# Antibody substitutions against a tRNA methyltransferase

The target was a tRNA methyltransferase from a Nitrospinota bacterium.

Target sequence: MEPDKTLDLLGEICPMTWVRTKLALEEMKPGEVLEVWLDEGEPSESVPISAQAERIQHVSSRPGEKGGVAVLLQKPKSDLP

Starting antibody Fv, numbered sequentially along each chain: VH: EVQLVQSGAEVKKPGESLKISCKGSGYDFRHSMDGWVRQMPGEGLEWLGIIDLYVSFTKYSPSFQGQVTISVDKSINTAYLHWSSLKASDTAMYFCARHNNLIITKRKKPNLVDPWGQGTLVTVSS VL: EIQMTQSPSTLSASVGDRVTITCRASQSIGYRTAWYQQKPGKAPKLLIYKGSNLASGVPSRFSASGSGTEFTLTISGLQPDDFATYYCQQNYYGVWAFGQGTKVEIK

In silico complex, binder last:
């Protein structure tokens, strides 16, 4: 799946990892995909959890080409309850 | 055009407070951070800390933690470096620089530290 | 915290020379490096970002390479305007560190 935008958060720590991810998602259109680069461990584990709690789909996590973990998140295609 | 304009040179005595400023224009601050760098006379560049201009979160170099405060006034796109009590060893040139807190796409600017302010000379002497 | 070690501290060269400046990171930073030129009394000027990308308006005689822990800046065909101090920087998200600087002087 090709991301619409990529956010580089390697080296960032929680809770700023989620704060910056959420800011990026708020600027994106429904159904768009954000790729987030995160350090292994707590950042790459907690951001998908936080995203899903806010109805953002965790599409995948895989080893990052530049280190860490590449996390793919998809914004809901509509704002239905 | 993106520009950073710093406040003017300061001459102070030990124990006095000081707040210097870095005002930006011509860019989107939602994904920008303001970093501060010290250069003592005849010496290299030392990072002091950085603040996210939108959410106002700060990080400090361990060497400077507790010695300075970095803040932002979002309404006028201005970041500040503040000493509550200056020391003679604070005598230096101080630069601000902006760091794009990057959304990377094929068409977006890369993650980089640009531009820089012109510098503020701070002199602290008895 | 990541430390950047830059060498040499001072380099004497002539116009037309090829000069190389080396920077080493205390741990792998991929290619999260930048290079700056600074002249006395001026702010640093960005030359190279993200390891090897030339900043806008920077002459092509400047180049950079490296990955992981070792990085180089090369000036091919040194010009009079190039006599300055050069700094490497890592800018791993939200944390900066600078090398000690390399002064390039006329021979």
């Amino acid at each position: 799946m090709e991301p619409d935008k990529t956010l580089d958060l390697l080296g960032e720590i929680c809770p700023m990892t989620w704060v910056r991810t959420k800011l990026a998602l708020e600027e994106m259109k429904p159904g768009e995909v954000l790729e987030v680069w995160l350090d292994e461990g707590e950042p790459s584990e907690s951001v998908p959890i936080s995203a899903q709690a806010e109805r953002i789909q965790h599409v995948s996590s895989r080893p990052g080409e530049k280190g860490g973990v590449a996390v793919l998140l998809q914004k809901p295609k509509s704002d239905l309850p | 055009e993106v520009q950073l304009v710093q406040s003017g040179a300061e001459v102070k005595k030990p124990g006095e407070s000081l707040k210097i400023s870095c005002k930006g224009s011509g860019y989107d601050f939602r994904h920008s951070m303001d970093g501060w760098v010290r250069q003592m006379p005849g010496e290299g560049l030392e990072w002091l800390g950085i603040i996210d201009l939108y959410v106002s979160f700060t990080k400090y170099s361990p060497s400077f933690q507790g010695q300075v405060t970095i803040s932002v006034d979002k309404s006028i796109n201005t970041a500040y470096l503040h000493w509550s009590s200056l020391k003679a060893s604070d005598t230096a040139m101080y630069f601000c620089a902006r760091h794009n807190n990057l959304i990377i796409t094929k068409r977006k600017k890369p993650n980089l530290v640009d531009p820089w302010g012109q510098g503020t000379l701070v002199t602290v002497s008895s | 915290e990541i430390q950047m070690t830059q060498s040499p501290s001072t380099l004497s060269a002539s116009v037309g020379d090829r000069v190389t400046i080396t920077c080493r990171a205390s741990q792998s930073i991929g290619y999260r490096t930048a290079w700056y030129q600074q002249k006395p009394g001026k702010a640093p000027k960005l030359l190279i970002y993200k390891g090897s990308n030339l900043a806008s308006g920077v002459p092509s005689r400047f180049s950079a390479s490296g990955s992981g822990t070792e990085f180089t800046l090369t000036i091919s065909g040194l010009q009079p305007d190039d006599f300055a101090t050069y700094y490497c920087q890592q800018n791993y998200y939200g944390v900066w560190a600078f090398g000690q600087g390399t002064k390039v002087e006329i021979k």

Nothing was measured at the bench: all structures and effects on binding were computed predictions.

## CDR-H3 and the light-chain loops

With heavy L102I and light R32S/Y93F in place, the parent sequence (the best design so far) was predicted to be matched as a binder. The starting antibody had no reliable binding pose for comparison. In the mutant, heavy Ile102 hydrogen-bonded backbone to backbone with target Asp8, light Phe93 grazed target Gly11, and light Ser32 found no consistent partner. The substitutions were not kept.

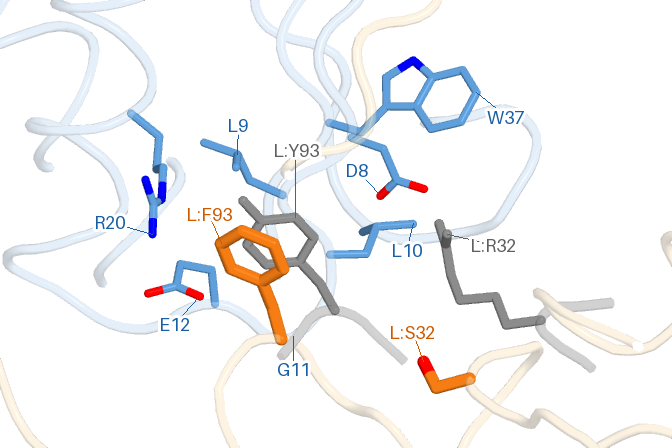
Light R32S/Y93F near target Asp8, Gly11 and Trp37, with old side chains gray, new ones orange and target residues blue. Only one of the repeated predictions is pictured each time, with dashes for its possible hydrogen bonds; a bond that most other predictions lack is treated as absent in the text.

Heavy R30Y with light Y31F/R32Q, versus the parent sequence: weaker predicted binding. The mutant gave up positive charge and a hydroxyl, but neither antibody could be placed reliably, so contacts offered no explanation.

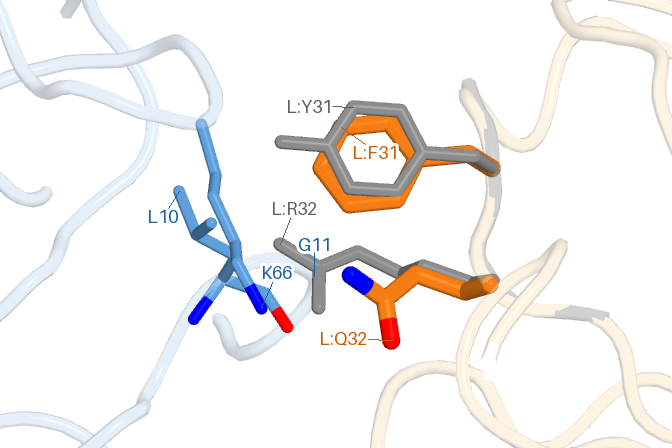
Light Y31F/R32Q near target Leu10, Gly11 and Lys66, with the old binder laid onto the new pose.

The modelled effect of heavy K108N with light Y31D/Y92F on binding was neutral. Light Asp31 formed a salt bridge with target Lys66, light Phe92 brushed target Leu10, and heavy Asn108 made no lasting contact. Despite the complementary charges, the mutant did not displace the starting design.

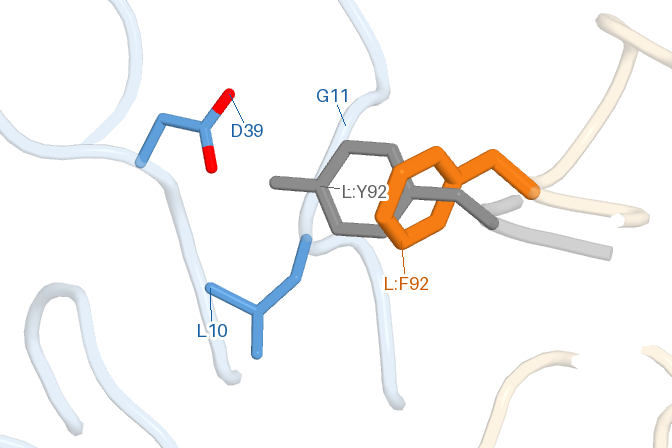
Light Y92F near target Leu10, Gly11 and Asp39.

Given heavy I104F and light Y31F, the antibody was expected to bind about as well as the parent sequence. Its pose remained uncertain, so neither phenylalanine could be assigned a partner, and neither was retained.

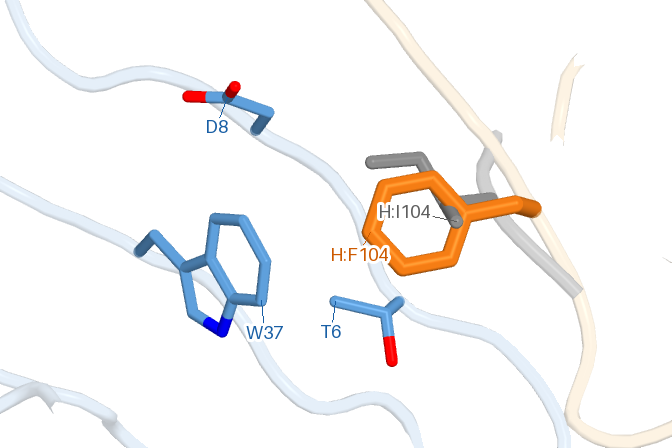
Heavy I104F with target Thr6, Asp8 and Trp37.

## CDR-H1 and the target loop around Glu12

Heavy H31Y/M33Y with light Y93G, versus the parent sequence: far stronger predicted binding. Heavy Tyr31 rested against target Leu7, Arg20 and Leu23 and hydrogen-bonded to the backbone of target Ala24. Heavy Tyr33 lay against target Glu12 and hydrogen-bonded to it, while light Gly93 made a main-chain hydrogen bond with target Gly11.

Tyrosine plausibly suited this mixed surface by offering both a broad ring and a polar tip, and glycine may have let the light-chain loop approach closely. No substitution could take sole credit. This mutant became the parent sequence.

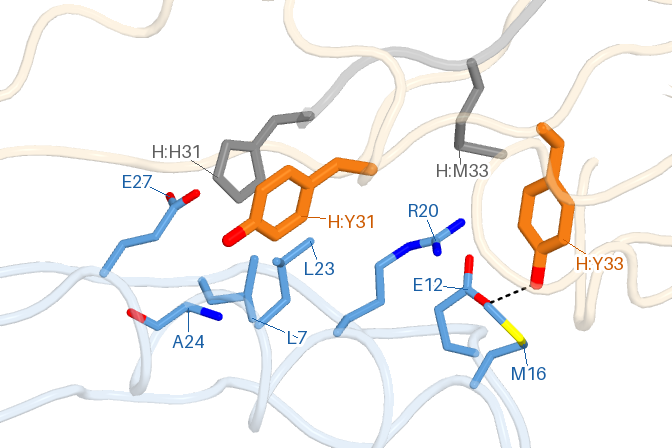
Heavy H31Y/M33Y among target Leu7, Glu12, Arg20, Leu23 and Ala24.

The predicted effect of heavy Y33F/L102I on binding was detrimental. Heavy Phe33 still lay against target Glu12 but, lacking a hydroxyl, lost the hydrogen bond. Heavy Ile102 kept leucine's backbone bond to target Asp8. The missing hydroxyl was the likelier cause, although a cost from isoleucine could not be excluded.

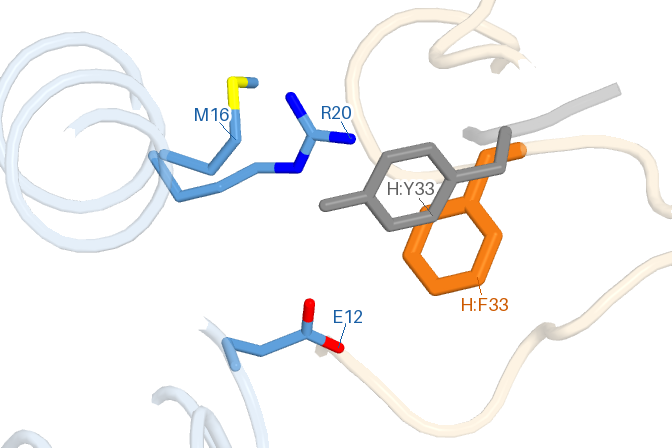
Heavy Y33F beside target Glu12, Met16 and Arg20.

## The heavy-chain loops along the target's strand and helix

With heavy L102I/I104K and light Y31T introduced, the parent sequence was predicted to be much the better binder. Heavy Ile102 lost the backbone bond to target Asp8 this time. Heavy Lys104 kept the backbone bond to target Thr6 but left target Trp37, whose ring may prefer a nonpolar neighbor. Light Thr31 only skimmed target Lys66, where tyrosine had packed against both that residue and target Leu10. Even unchanged heavy Tyr31 lost its packing with target Arg20 and its bond to target Ala24.

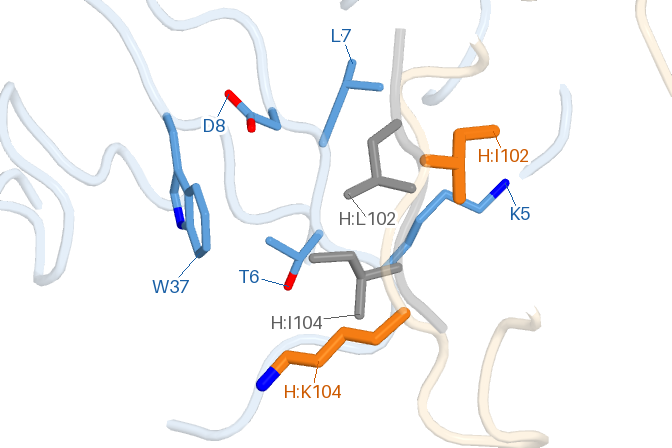
Heavy L102I/I104K along target Thr6, Leu7, Asp8 and Trp37.

Heavy R30I/D52F with light G93H, versus the parent sequence: far weaker modelled binding. Heavy Arg30 had formed a salt bridge with target Glu27, and heavy Asp52 with target Arg20; both vanished. Heavy Ile30 found no stable partner, whereas heavy Phe52 spread over target Met16, Val19, Arg20 and Leu23. Light His93 preserved the backbone bond and added contact with target Ile13. New packing apparently could not make up for the lost charge pairs and disturbed neighboring contacts.

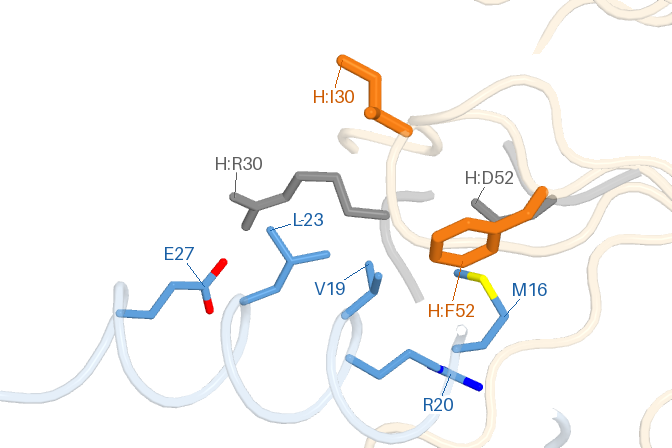
Heavy R30I/D52F against target Met16, Val19, Arg20, Leu23 and Glu27.

The computed effect of heavy D52Y/F57N/K106H on binding was detrimental. Heavy Tyr52 hydrogen-bonded to target Glu12 but could not form the salt bridge with target Arg20. Heavy Asn57 lost phenylalanine's contact with target Met16, and heavy His106 lost lysine's salt bridge with target Asp4. Any of these losses could have contributed.

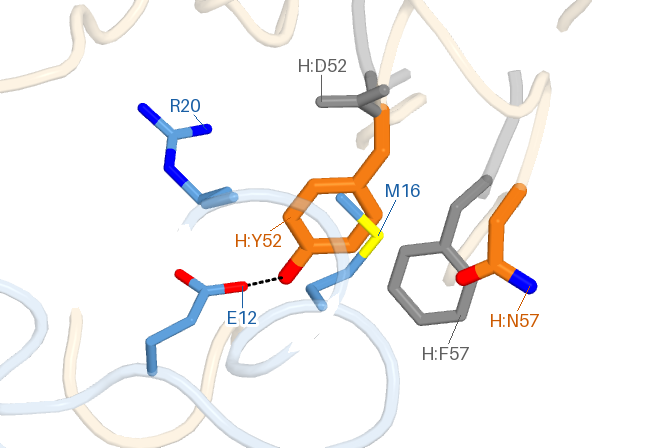
Heavy D52Y/F57N near target Glu12, Met16 and Arg20.

Once heavy Y31H/Y33F/L102V was made, the parent sequence was expected to be the better binder by far. The mutant no longer settled into a trustworthy pose. Replacing both CDR-H1 tyrosines may have removed an anchor, though valine's part could not be separated out.

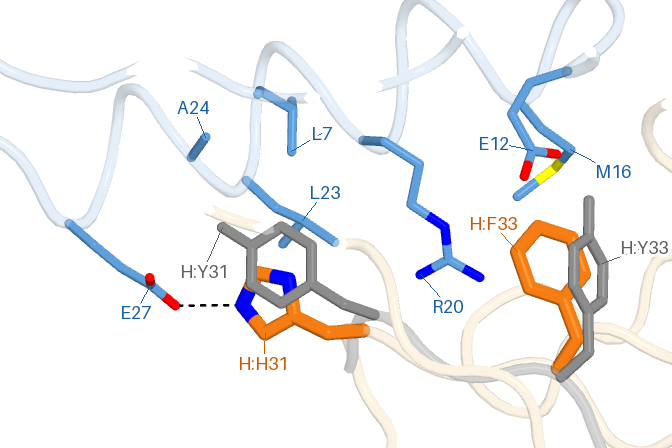
Heavy Y31H/Y33F with target Leu7, Glu12, Arg20, Leu23 and Ala24.

## Packing across both antibody chains

Heavy L102T/I104A with light Y31F, versus the parent sequence: weaker predicted binding. The backbone bonds to target Asp8 and Thr6 survived, but heavy Ala104 no longer reached target Trp37. Light Phe31 met target Gly67 in place of target Leu10 and Lys66. This suggested that side-chain packing mattered even with backbone pairing intact.

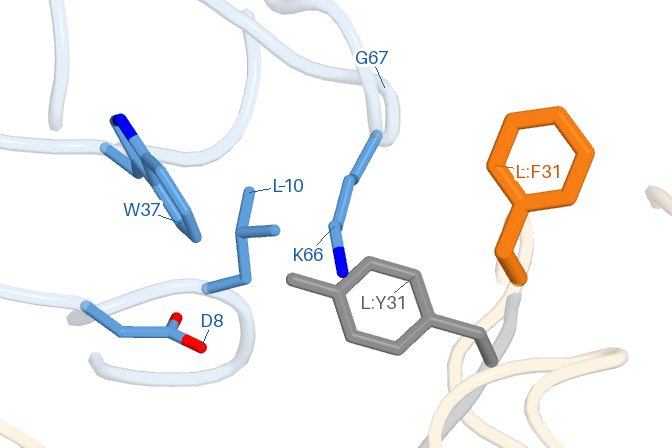
Light Y31F near target Leu10, Lys66 and Gly67.

The modelled effect of heavy Y31Q/F57S/I104V on binding was detrimental. Heavy Gln31 hydrogen-bonded to the backbone of target Arg20 but lacked tyrosine's broad packing. Heavy Ser57 lost target Met16, and heavy Val104 lost target Thr6 and Trp37, merely grazing target Asp4. Heavy Asn101 traded its bond to target Glu12 for a backbone bond to target Asp8. The smaller side chains seemed to fit less snugly.

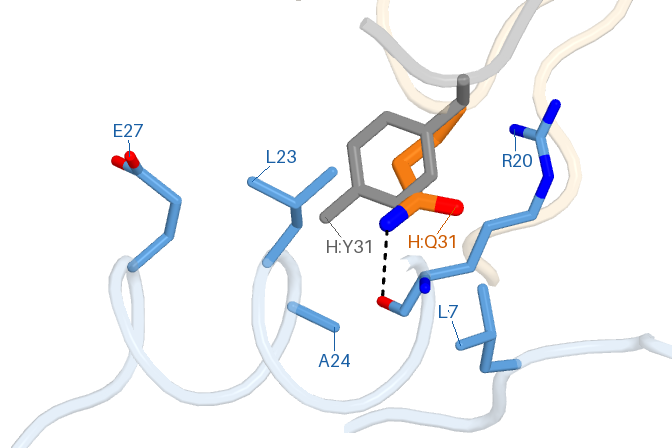
Heavy Y31Q among target Leu7, Arg20, Leu23 and Ala24.

With heavy T105L and light Y31R/G93P, the antibody was predicted to bind far less well than the parent sequence. No dependable pose emerged, leaving the cause uncertain. Proline restricts the backbone and lacks an amide hydrogen, so it may have disrupted pairing with target Gly11. Light Arg31 also put positive charge where tyrosine had touched target Lys66.

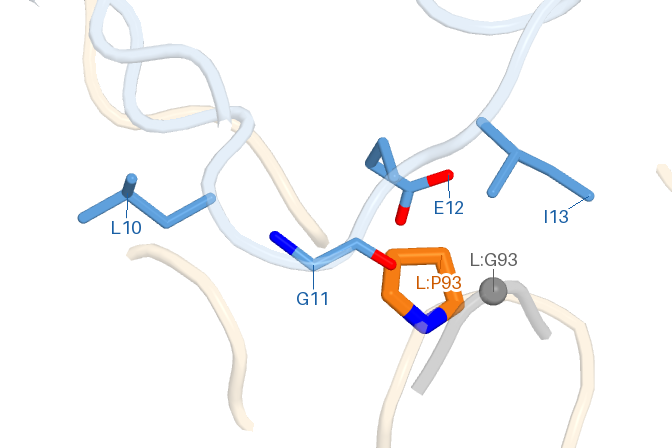
Light G93P near target Leu10, Gly11, Glu12 and Ile13, with the mutant laid onto the earlier design's pose.

## Around target Arg20 and Trp37

Heavy D52E/I104F versus the parent sequence: far stronger predicted binding. Heavy Glu52 kept the salt bridge with target Arg20 and the contact with target Met16, and its longer side chain now also packed against that arginine. Heavy Phe104 retained the backbone bond to target Thr6 and the contact with target Trp37 while adding packing against the threonine.

Both substitutions thus appeared to extend packing while preserving existing bonds. Neither was tested alone, and heavy I104F had earlier been part of a neutral mutant in a different background. Both were carried into the parent sequence.

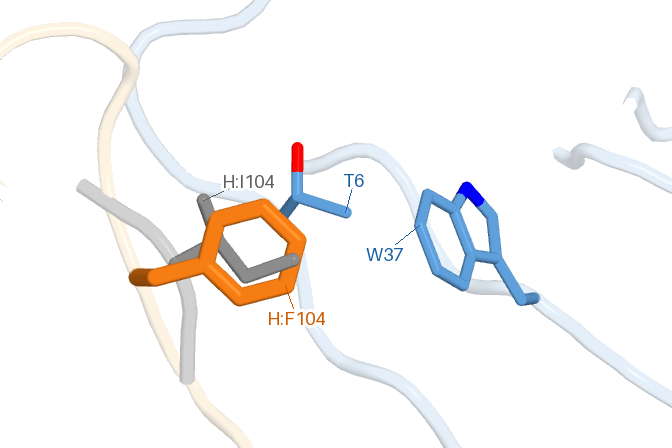
Heavy I104F beside target Thr6 and Trp37.

The predicted effect of heavy N101D/L102I on binding was detrimental. Heavy Asn101 had hydrogen-bonded to both target Glu12 and target Arg20. Aspartate gained a salt bridge with the arginine but set a negative charge beside the glutamate, while heavy Ile102 kept the backbone bond to target Asp8. A neutral amide, able to donate and accept hydrogen bonds, probably fitted better between opposite charges. The parent sequence stood.

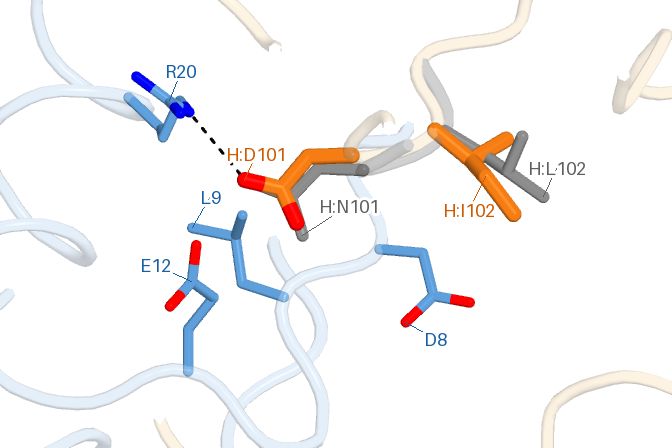
Heavy N101D/L102I near target Asp8, Leu9, Glu12 and Arg20.

## The whole interface

The best design carried heavy H31Y/M33Y/D52E/I104F and light Y93G. It was predicted to bind far better than the start, with moderate confidence in its modelled interface.

Final sequence: VH: EVQLVQSGAEVKKPGESLKISCKGSGYDFRYSYDGWVRQMPGEGLEWLGIIELYVSFTKYSPSFQGQVTISVDKSINTAYLHWSSLKASDTAMYFCARHNNLIFTKRKKPNLVDPWGQGTLVTVSS VL: EIQMTQSPSTLSASVGDRVTITCRASQSIGYRTAWYQQKPGKAPKLLIYKGSNLASGVPSRFSASGSGTEFTLTISGLQPDDFATYYCQQNYGGVWAFGQGTKVEIK

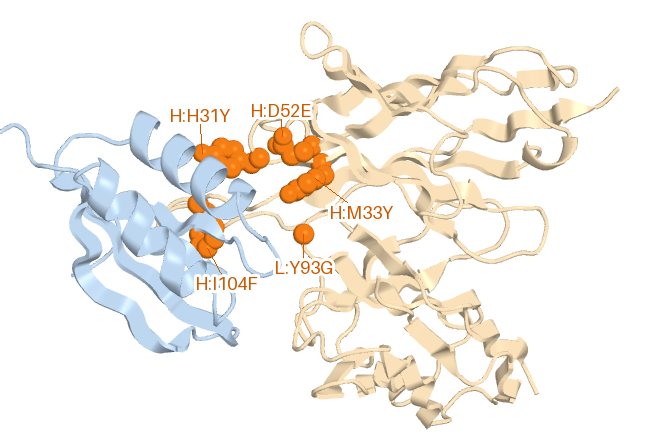
The final complex, with the target pale blue, the binder pale orange and side chains that differ from the start as orange spheres.

Although substitutions always came in groups, the predictions favored a recognizable arrangement. Tyrosines at heavy 31 and 33 supplied packing and hydrogen bonds to the target's helix and Glu12. Heavy Arg30 and Glu52 complemented target Glu27 and Arg20, heavy Phe57 covered target Met16, and neutral heavy Asn101 bridged target Glu12 and Arg20. Along the target's strand, the favored design paired backbones through heavy Leu102 and Phe104, with nonpolar bulk against target Trp37. On the light chain, it kept Tyr31 against target Leu10 and flexible Gly93 beside target Gly11.

The predictions disfavored mutants that traded those salt bridges for bulk, shrank the packing side chains or removed the tyrosine hydroxyls, as well as those with aspartate at heavy 101, lysine at heavy 104 or proline at light 93.